# A helical minibinder on the methionine-rich face of an SCP2 domain

The surface covered by this binder had a greasy part and a polar part. Methionines from short helices formed an exposed hydrophobic patch, and beside it a strand ran into a glycine-containing loop with accessible backbone and nearby lysines. The target was an SCP2 domain-containing protein from Anaerolineae, and the binder was a three-helix design of 68 residues.

Target sequence: MRPRTCAQAIEGMALSLDPEQAGDMETVIQFHVSGEGGGEWYLTIQDGQCRCERGVAAKPALTITTPADVWLAIARKELSGAMALMTGKYKAQGKMGLLLKMDKIFSRPLTEADVAARGWLEE

Starting binder: QEQRAKELAAQFEKNYEALKKQVEENDDDDDEDVREFLNKLKDFLKYVKKNGNPSDFYRRFKRFFRRR

Modelled complex:
């Protein structure tokens, strides 16, 4: 799936959790997204599952602060996440080990059913 | 072109130092993935400073951090 908004990108990320890679991980990733289509979301990983909720978590292990267009480009693989971080295009605070594992733990391919059930397909 | 690459390398170094500080503050030093990432960044900066070829900065960065 190719997300059209950061909401789709972050919600899709939660759906893409690989339970085997996540193992018994218990953690929270906070997103603060600026600009058009921005907002606040947090991902809660527990029991091999990931939930995506709107708002601000009390004690996230990792906080990502990013412009919407930057994060969307990273989610679409149009921009390297590592390059974007090191050139200051977005900020990350907290557990860097978690940041570096995100591609691995959020690696389950989404199905057509996942996408269709949520209405992400174009008209 | 050459000046833009030098500015980018300087920003990269500044963010590398900031990242090291955050790793120390969060006790991430024992994480193997974090150590490996920091070492690759350090080697990349050492290479760029030593060889002085700023025109292919992005291409070289991609090769240093290519996932297999």
């Amino acid at each position: 799936m190719r997300p059209r908004t950061c909401a789709q990108a972050i919600e899709g990320m939660a759906l893409s959790l690989d339970p085997e890679q996540a193992g018994d991980m218990e953690t929270v990733i906070q997103f603060h997204v600026s600009g058009e289509g921005g907002g606040e979301w947090y991902l809660t990983i527990q029991d091999g599952q990931c939930r995506c909720e709107r708002g601000v978590a009390a004690k996230p292990a990792l906080t990502i602060t990013t412009p919407a267009d930057v994060w969307l480009a990273i989610a679409r693989k149009e921009l390297s996440g590592a390059m974007a971080l090191m050139t200051g295009k977005y900020k990350a605070q907290g557990k860097m080990g978690l940041l570096l594992k995100m591609d691995k733990i959020f690696s389950r391919p989404l199905t057509e059913a996942d996408v269709a059930a949520r209405g992400w397909l174009e008209e | 072109q050459e000046q833009r690459a030098k500015e980018l390398a300087a920003q990269f170094e500044k963010n590398y130092e900031a990242l090291k500080k955050q790793v120390e503050e969060n006790d991430d030093d024992d994480d193997e993935d974090v150590r490996e990432f920091l070492n690759k960044l350090k080697d990349f900066l050492k290479y760029v400073k030593k060889n002085g070829n700023p025109s292919d900065f992005y291409r070289r960065f991609k090769r240093f951090f290519r996932r297999r």

Every structure and binding effect described here was computed, not measured.

Residues numbered up to 68 belong to the binder, and higher numbers belong to the target. At the start, the binder's first helix ran from target T87 past M86 to G94 and M96. The following acidic loop met K95 and M96 and, with the start of the second helix, K101. The rest of the second helix and the third covered A82, M83, M86 and L100. Each trial mutated the template, meaning the best design up to that point.

## The first helix and the acidic loop

In trial 1, the predicted consequence of Q11M+Y58F was preserved binding. Q11, in the first helix, had hydrogen-bonded to the backbone of target T87, whereas methionine only rested against that residue. In the third helix, position 58 still touched M83 without its hydroxyl. Neither polar group appeared essential, and the template was unchanged.

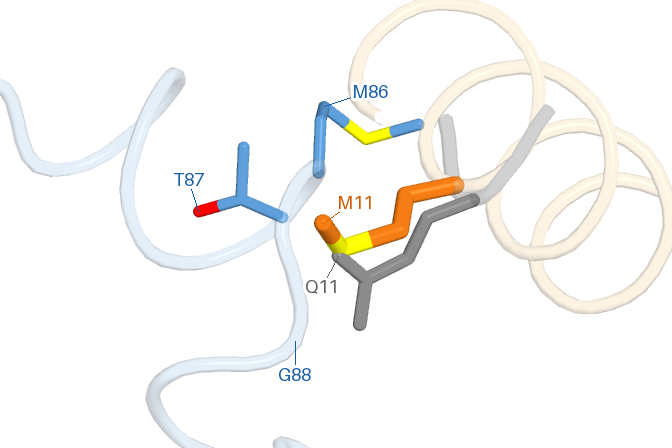
Q11M beside target M86, T87 and G88, with the old side chain in gray, the new one in orange and target residues in blue. In every panel, a dashed line is a polar contact in that particular model; only those that persist from model to model count as bonds in the text.

As for N15S+Q22M+D31Q in trial 2, the modelled binder ended up binding about as well as before. Serine kept the hydrogen bond from position 15 to the M86 backbone. M22 gave up bonds to the A92 and G94 backbone and lay across Q93, G94 and M96, while Q31 lost the loop's salt bridge to K101. Extra nonpolar contact, including binder L19 against L85 and M86, may have compensated. The template stayed.

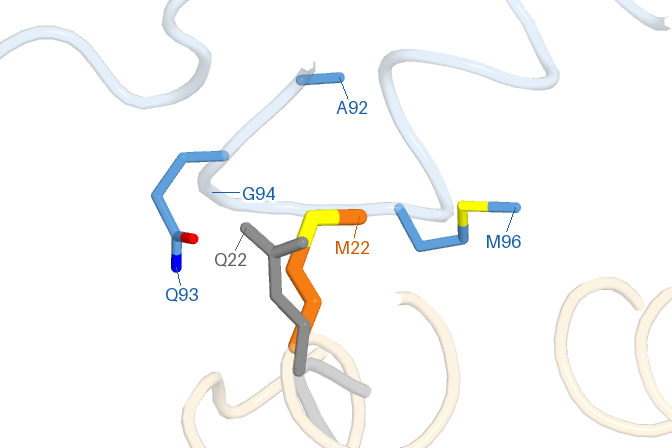
Q22M with target A92, Q93, G94 and M96.

With Q22E+D28E+D29E in trial 3, binding was expected to increase relative to the template. E22 kept the G94 backbone bond, dropped the one to A92 and added contact with M96. E28, a methylene longer than aspartate, lay along K95 and M96 and bonded to the backbone of G97 as well as M96. Position 29 made no lasting contact in either form. Carboxylates are good partners for exposed backbone NH groups, so the longer reach at 28 plausibly helped, though no mutation was tested alone. This variant became the template.

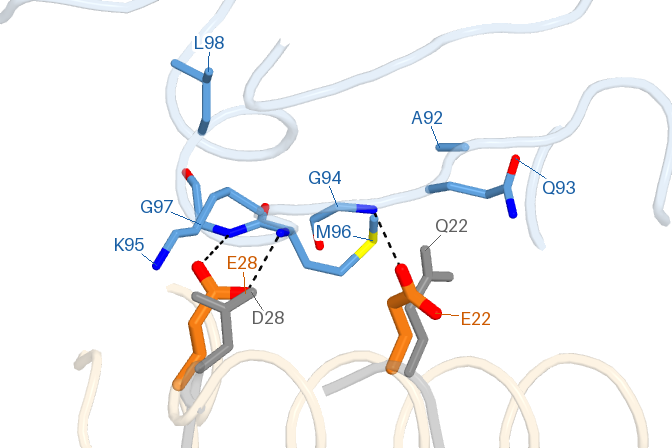
D28E and Q22E along the target stretch from A92 to L98.

Trial 4 assessed E22D+E28D+F37W, and the binder was predicted to underperform the template. D22 bonded to the M96 backbone instead of G94, and D28 fell out of contact, although aspartate had reached the target in the starting design. In the second helix, W37 kept phenylalanine's contacts with A82 and L100 and added a bond to the L100 backbone. Shortening both acids together seemed to loosen the hold on the target loop, and the variant was dropped.

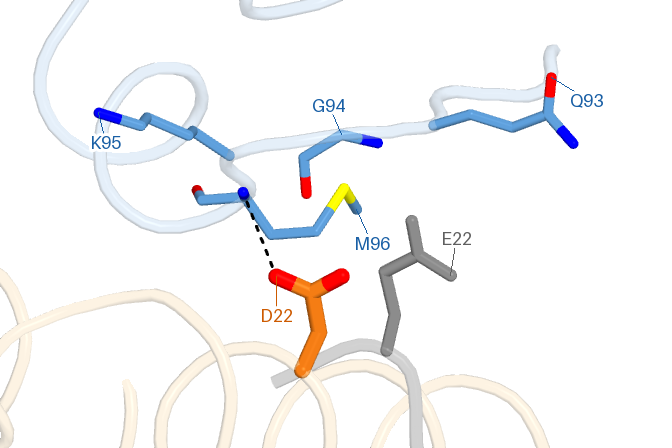
E22D beside target Q93, G94, K95 and M96.

## Around M86 and the G94–G97 stretch

A quick pass on N15Y+L41I+Y58F in trial 5 suggested no change in computed binding. Tyrosine exchanged the N15 backbone bond for a broad contact across M86, T87 and G88, perhaps an even trade. I41 still met M86, and F58 still met M83. The template was retained.

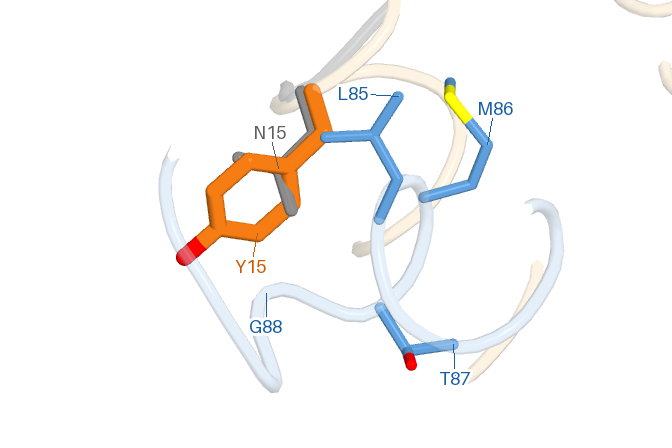
N15Y next to target L85, M86, T87 and G88.

Summed up in a word, the prediction for N26D+E28S in trial 6 was worse. D26, at the end of the first helix, formed a salt bridge with K95 in place of asparagine's bond to the G94 backbone. The short S28 lost the glutamate's hold on K95, M96 and G97, and E22 also let go of G94. An exposed salt bridge was apparently a poor replacement for those backbone bonds, and the variant was discarded.

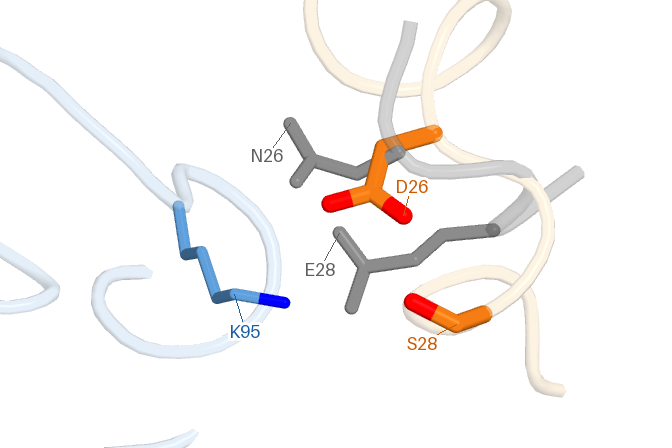
E28S and N26D near target K95, with the old binder laid onto the new pose.

The predicted consequence of E22V+E28L+Y58W in trial 7 was greatly weakened binding, and the template stood. The variant could not be placed reliably on the target, so its contacts were unknown. Valine and leucine cannot make the side-chain hydrogen bonds that the glutamates had made to G94, M96 and G97. That was a plausible cause, but the bulky tryptophan at the M83 contact could also have contributed.

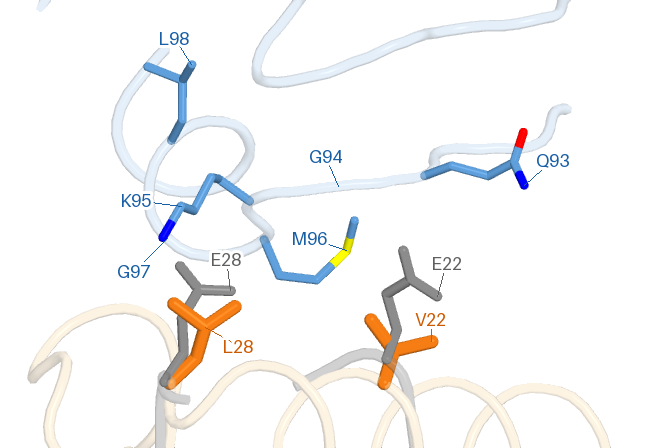
E28L and E22V by target Q93 through L98, with the variant laid onto the earlier design's pose.

As for N26H+D31L+V34I in trial 8, the binder ended up binding far worse in the prediction. H26 touched G94 without bonding to it, and L31 lost the K101 salt bridge. V34, in the second helix, had only grazed M96, G97 and L100, while isoleucine pressed against G97. The unmutated E28 lost its contacts with K95 and M96, suggesting that the changes around it had disturbed the binder's loop. None was kept.

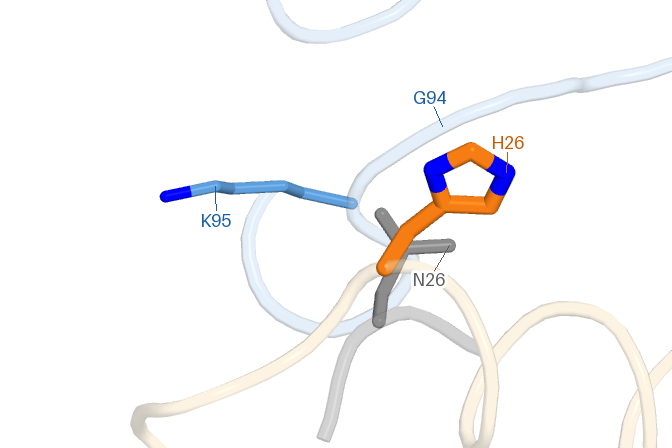
N26H beside target G94 and K95.

## The hydrophobic patch and its edges

With L8W+F37S in trial 9, binding was expected to stay level with the template. Early in the first helix, W8 extended leucine's T87 contact to M83. S37 kept L100 but lost A82, and binder D33 gained a salt bridge to K104. These gains may have masked the cost of removing an aromatic ring. The template did not change.

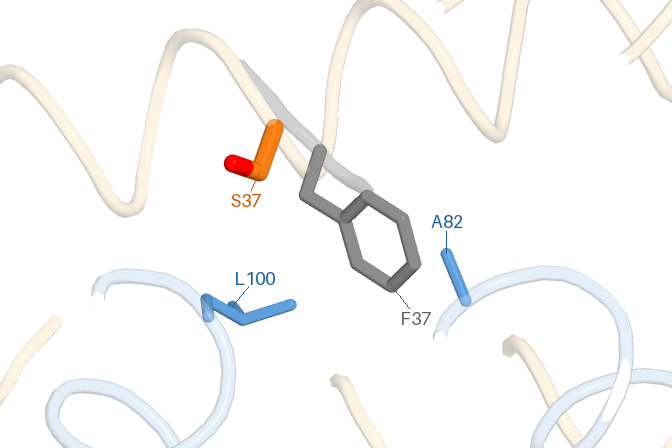
F37S with target A82 and L100.

Trial 10 assessed Q11Y+D31N+V34I, which underperformed the template in the modelling. Y11 reached G88 as well as T87, N31 traded the K101 salt bridge for a faint touch on G97, and I34 sat more firmly against M96, G97 and L100. Binder D27 moved in on K95 and M96, while E28 lost its K95 contact and M96 backbone bond, and N26 lost its bond to G94. As in trial 8, a larger residue at 34 may have shifted the loop, although position 31 changed both times too. The variant was set aside.

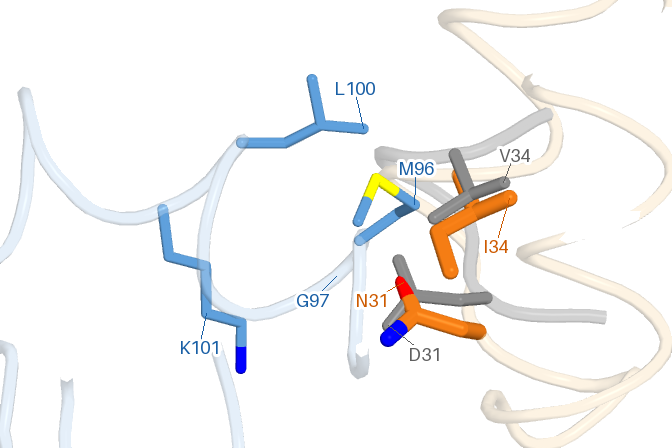
V34I and D31N among target M96, G97, L100 and K101.

A quick pass on F12M+D31S in trial 11 came out neutral for predicted binding, leaving the template in place. In the first helix, flexible M12 spread over M83, M86 and T87, where phenylalanine had met just M86. S31 lost the K101 salt bridge, which, as in trial 2, looked dispensable.

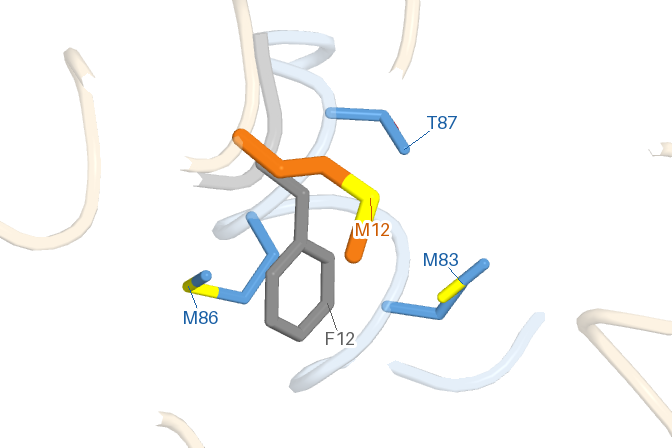
F12M against target M83, M86 and T87.

In a word, the computed effect of F12Y+N15S+F37W in trial 12 was neutral. Y12 stayed on M86, S15 again kept the backbone bond, and W37 met L85 in place of A82 while holding L100. The template remained, but this tolerance of tryptophan pointed to the shortened acids as the likelier problem in trial 4.

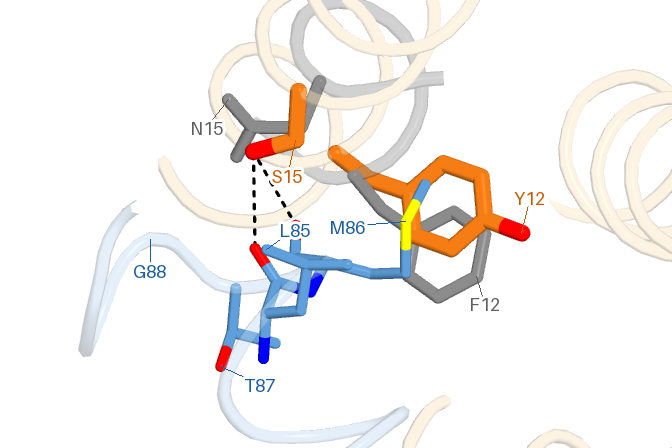
N15S and F12Y beside target L85, M86, T87 and G88.

## The third helix and the surroundings of M96

In trial 13, the predicted consequence of N26Q+F57Y+Y58E was preserved binding. The longer Q26 bonded to the backbone of both G94 and M96, but E22 lost its own G94 bond. In the third helix, Y57 eased away from M83, and E58 left M83 to touch L79 and hydrogen-bond with S80. Gains and losses seemed to cancel, and the template carried on.

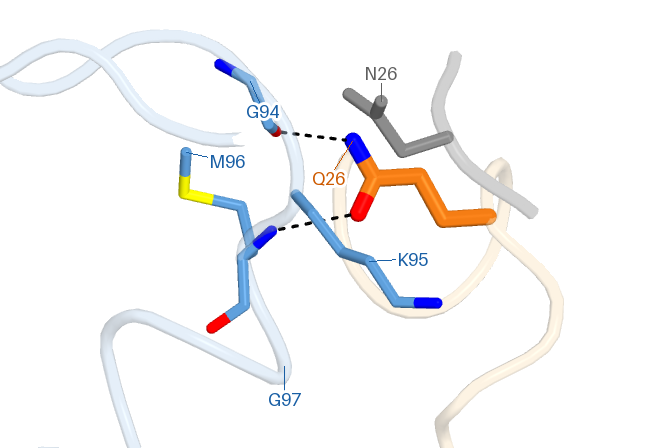
N26Q with target G94, K95, M96 and G97.

As for L19F+Y58E+F65L in trial 14, the modelled binder ended up binding better. Midway along the first helix, L19 had touched only M96, whereas the phenylalanine ring also reached L85 and L100. E58 stayed against M83 this time, and L65 brushed A82, where F65 had made no consistent contact. Fuller coverage of the hydrophobic patch by F19 was the most natural explanation, though it was not isolated. All three mutations entered the template.

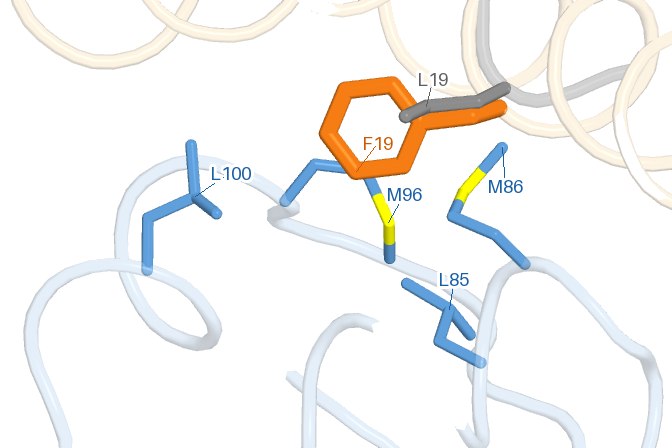
L19F among target L85, M86, M96 and L100.

With V23A+N26Q in trial 15, binding was expected to match the new template. Late in the first helix, alanine gave up most of valine's contact with M96. Q26 stayed against G94, but a bond from its own backbone to K95 replaced asparagine's bond to G94. The pair was not carried forward.

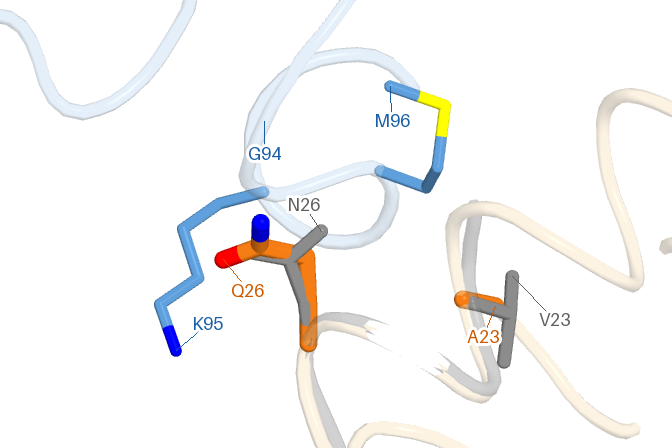
N26Q and V23A beside target G94, K95 and M96.

Trial 16 assessed N26Q+R60T, which was predicted to outperform the template and replaced it. Q26 behaved as in trial 15, now with V23 intact. Position 60, in the third helix, stayed clear of the target as either residue, while E28 lost side-chain contact with M96 and F37 lost A82. The contacts did not explain the gain, and neither mutation could be credited alone.

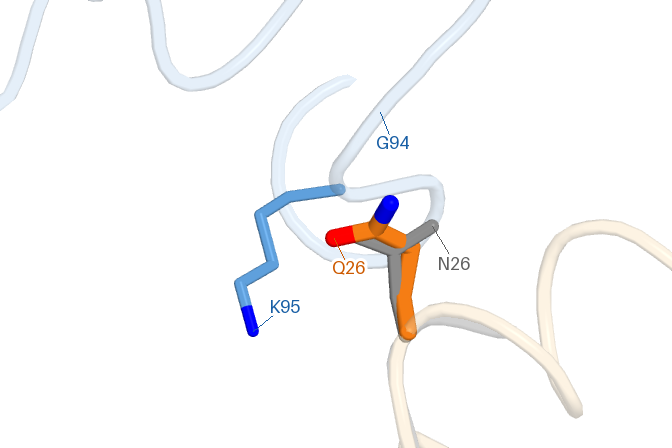
N26Q next to target G94 and K95.

## The second helix against M86 and L100

A quick pass on V34A+L41M in trial 17 suggested a loss of predicted binding, so both were left out. Alanine kept only a faint touch on L100, losing valine's light contacts with M96 and G97. M41 met M86 just as leucine had. So small a change at the interface hinted that these residues also supported the binder's own shape.

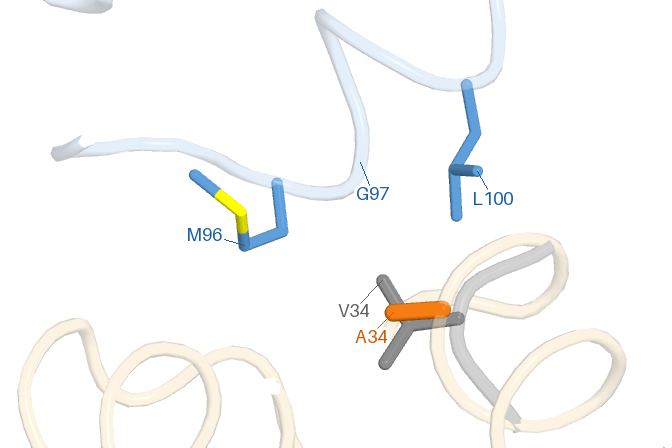
V34A with target M96, G97 and L100.

Finally, the prediction for N15Q+V34F+F37L in trial 18 was, in two words, much worse. Q15 moved its backbone bond from M86 to L85, F34 leaned on M96, and L37 kept L100 but lost M86. Binder F19 shifted off L100, and E22 lost Q93 and its G94 bond. The ring at 34 may have crowded the region around M96, and the variant was not kept.

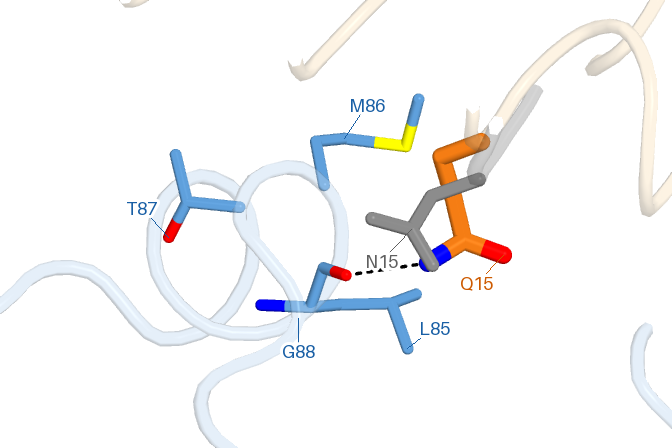
N15Q beside target L85, M86, T87 and G88.

## What this surface asked of a binder

The best design came from trial 16 and carried L19F+Q22E+N26Q+D28E+D29E+Y58E+R60T+F65L. It was predicted to bind far better than the starting design, with a confidently modelled interface.

Final binder: QEQRAKELAAQFEKNYEAFKKEVEEQDEEDDEDVREFLNKLKDFLKYVKKNGNPSDFERTFKRFLRRR

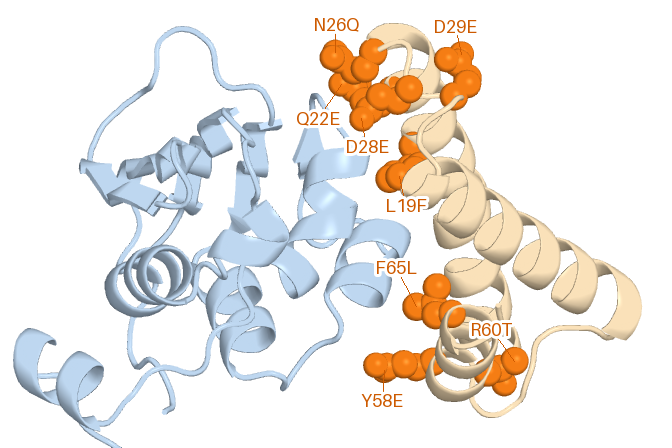
The whole final complex, with the target in pale blue, the binder in pale orange and side chains that differ from the start as orange spheres.

The predictions favored a hydrophobic cover over the target's methionines. Binder F12, L41 and F61 gathered around M86, with F12 and F61 also reaching M83. F37 spanned M86 and L100, V23 met M96, and an aromatic residue at 19 linked L85, M96 and L100. Positions 8, 11, 12, 15, 37 and 58 each accepted varied side chains in at least some combinations.

Along the target's G94–G97 stretch, the predictions favored long polar side chains, with glutamates at 22 and 28 bonding to the backbone and glutamine at 26 lying between them. These contacts seemed to matter more than the salt bridge from D31 to K101.

The changes to avoid were shortening or removing the carboxylate at 28 and replacing the valine at 34. Every variant that did either had weaker predicted binding, though always alongside other mutations. Valine's modest size appeared to suit position 34, where both larger and smaller residues accompanied losses.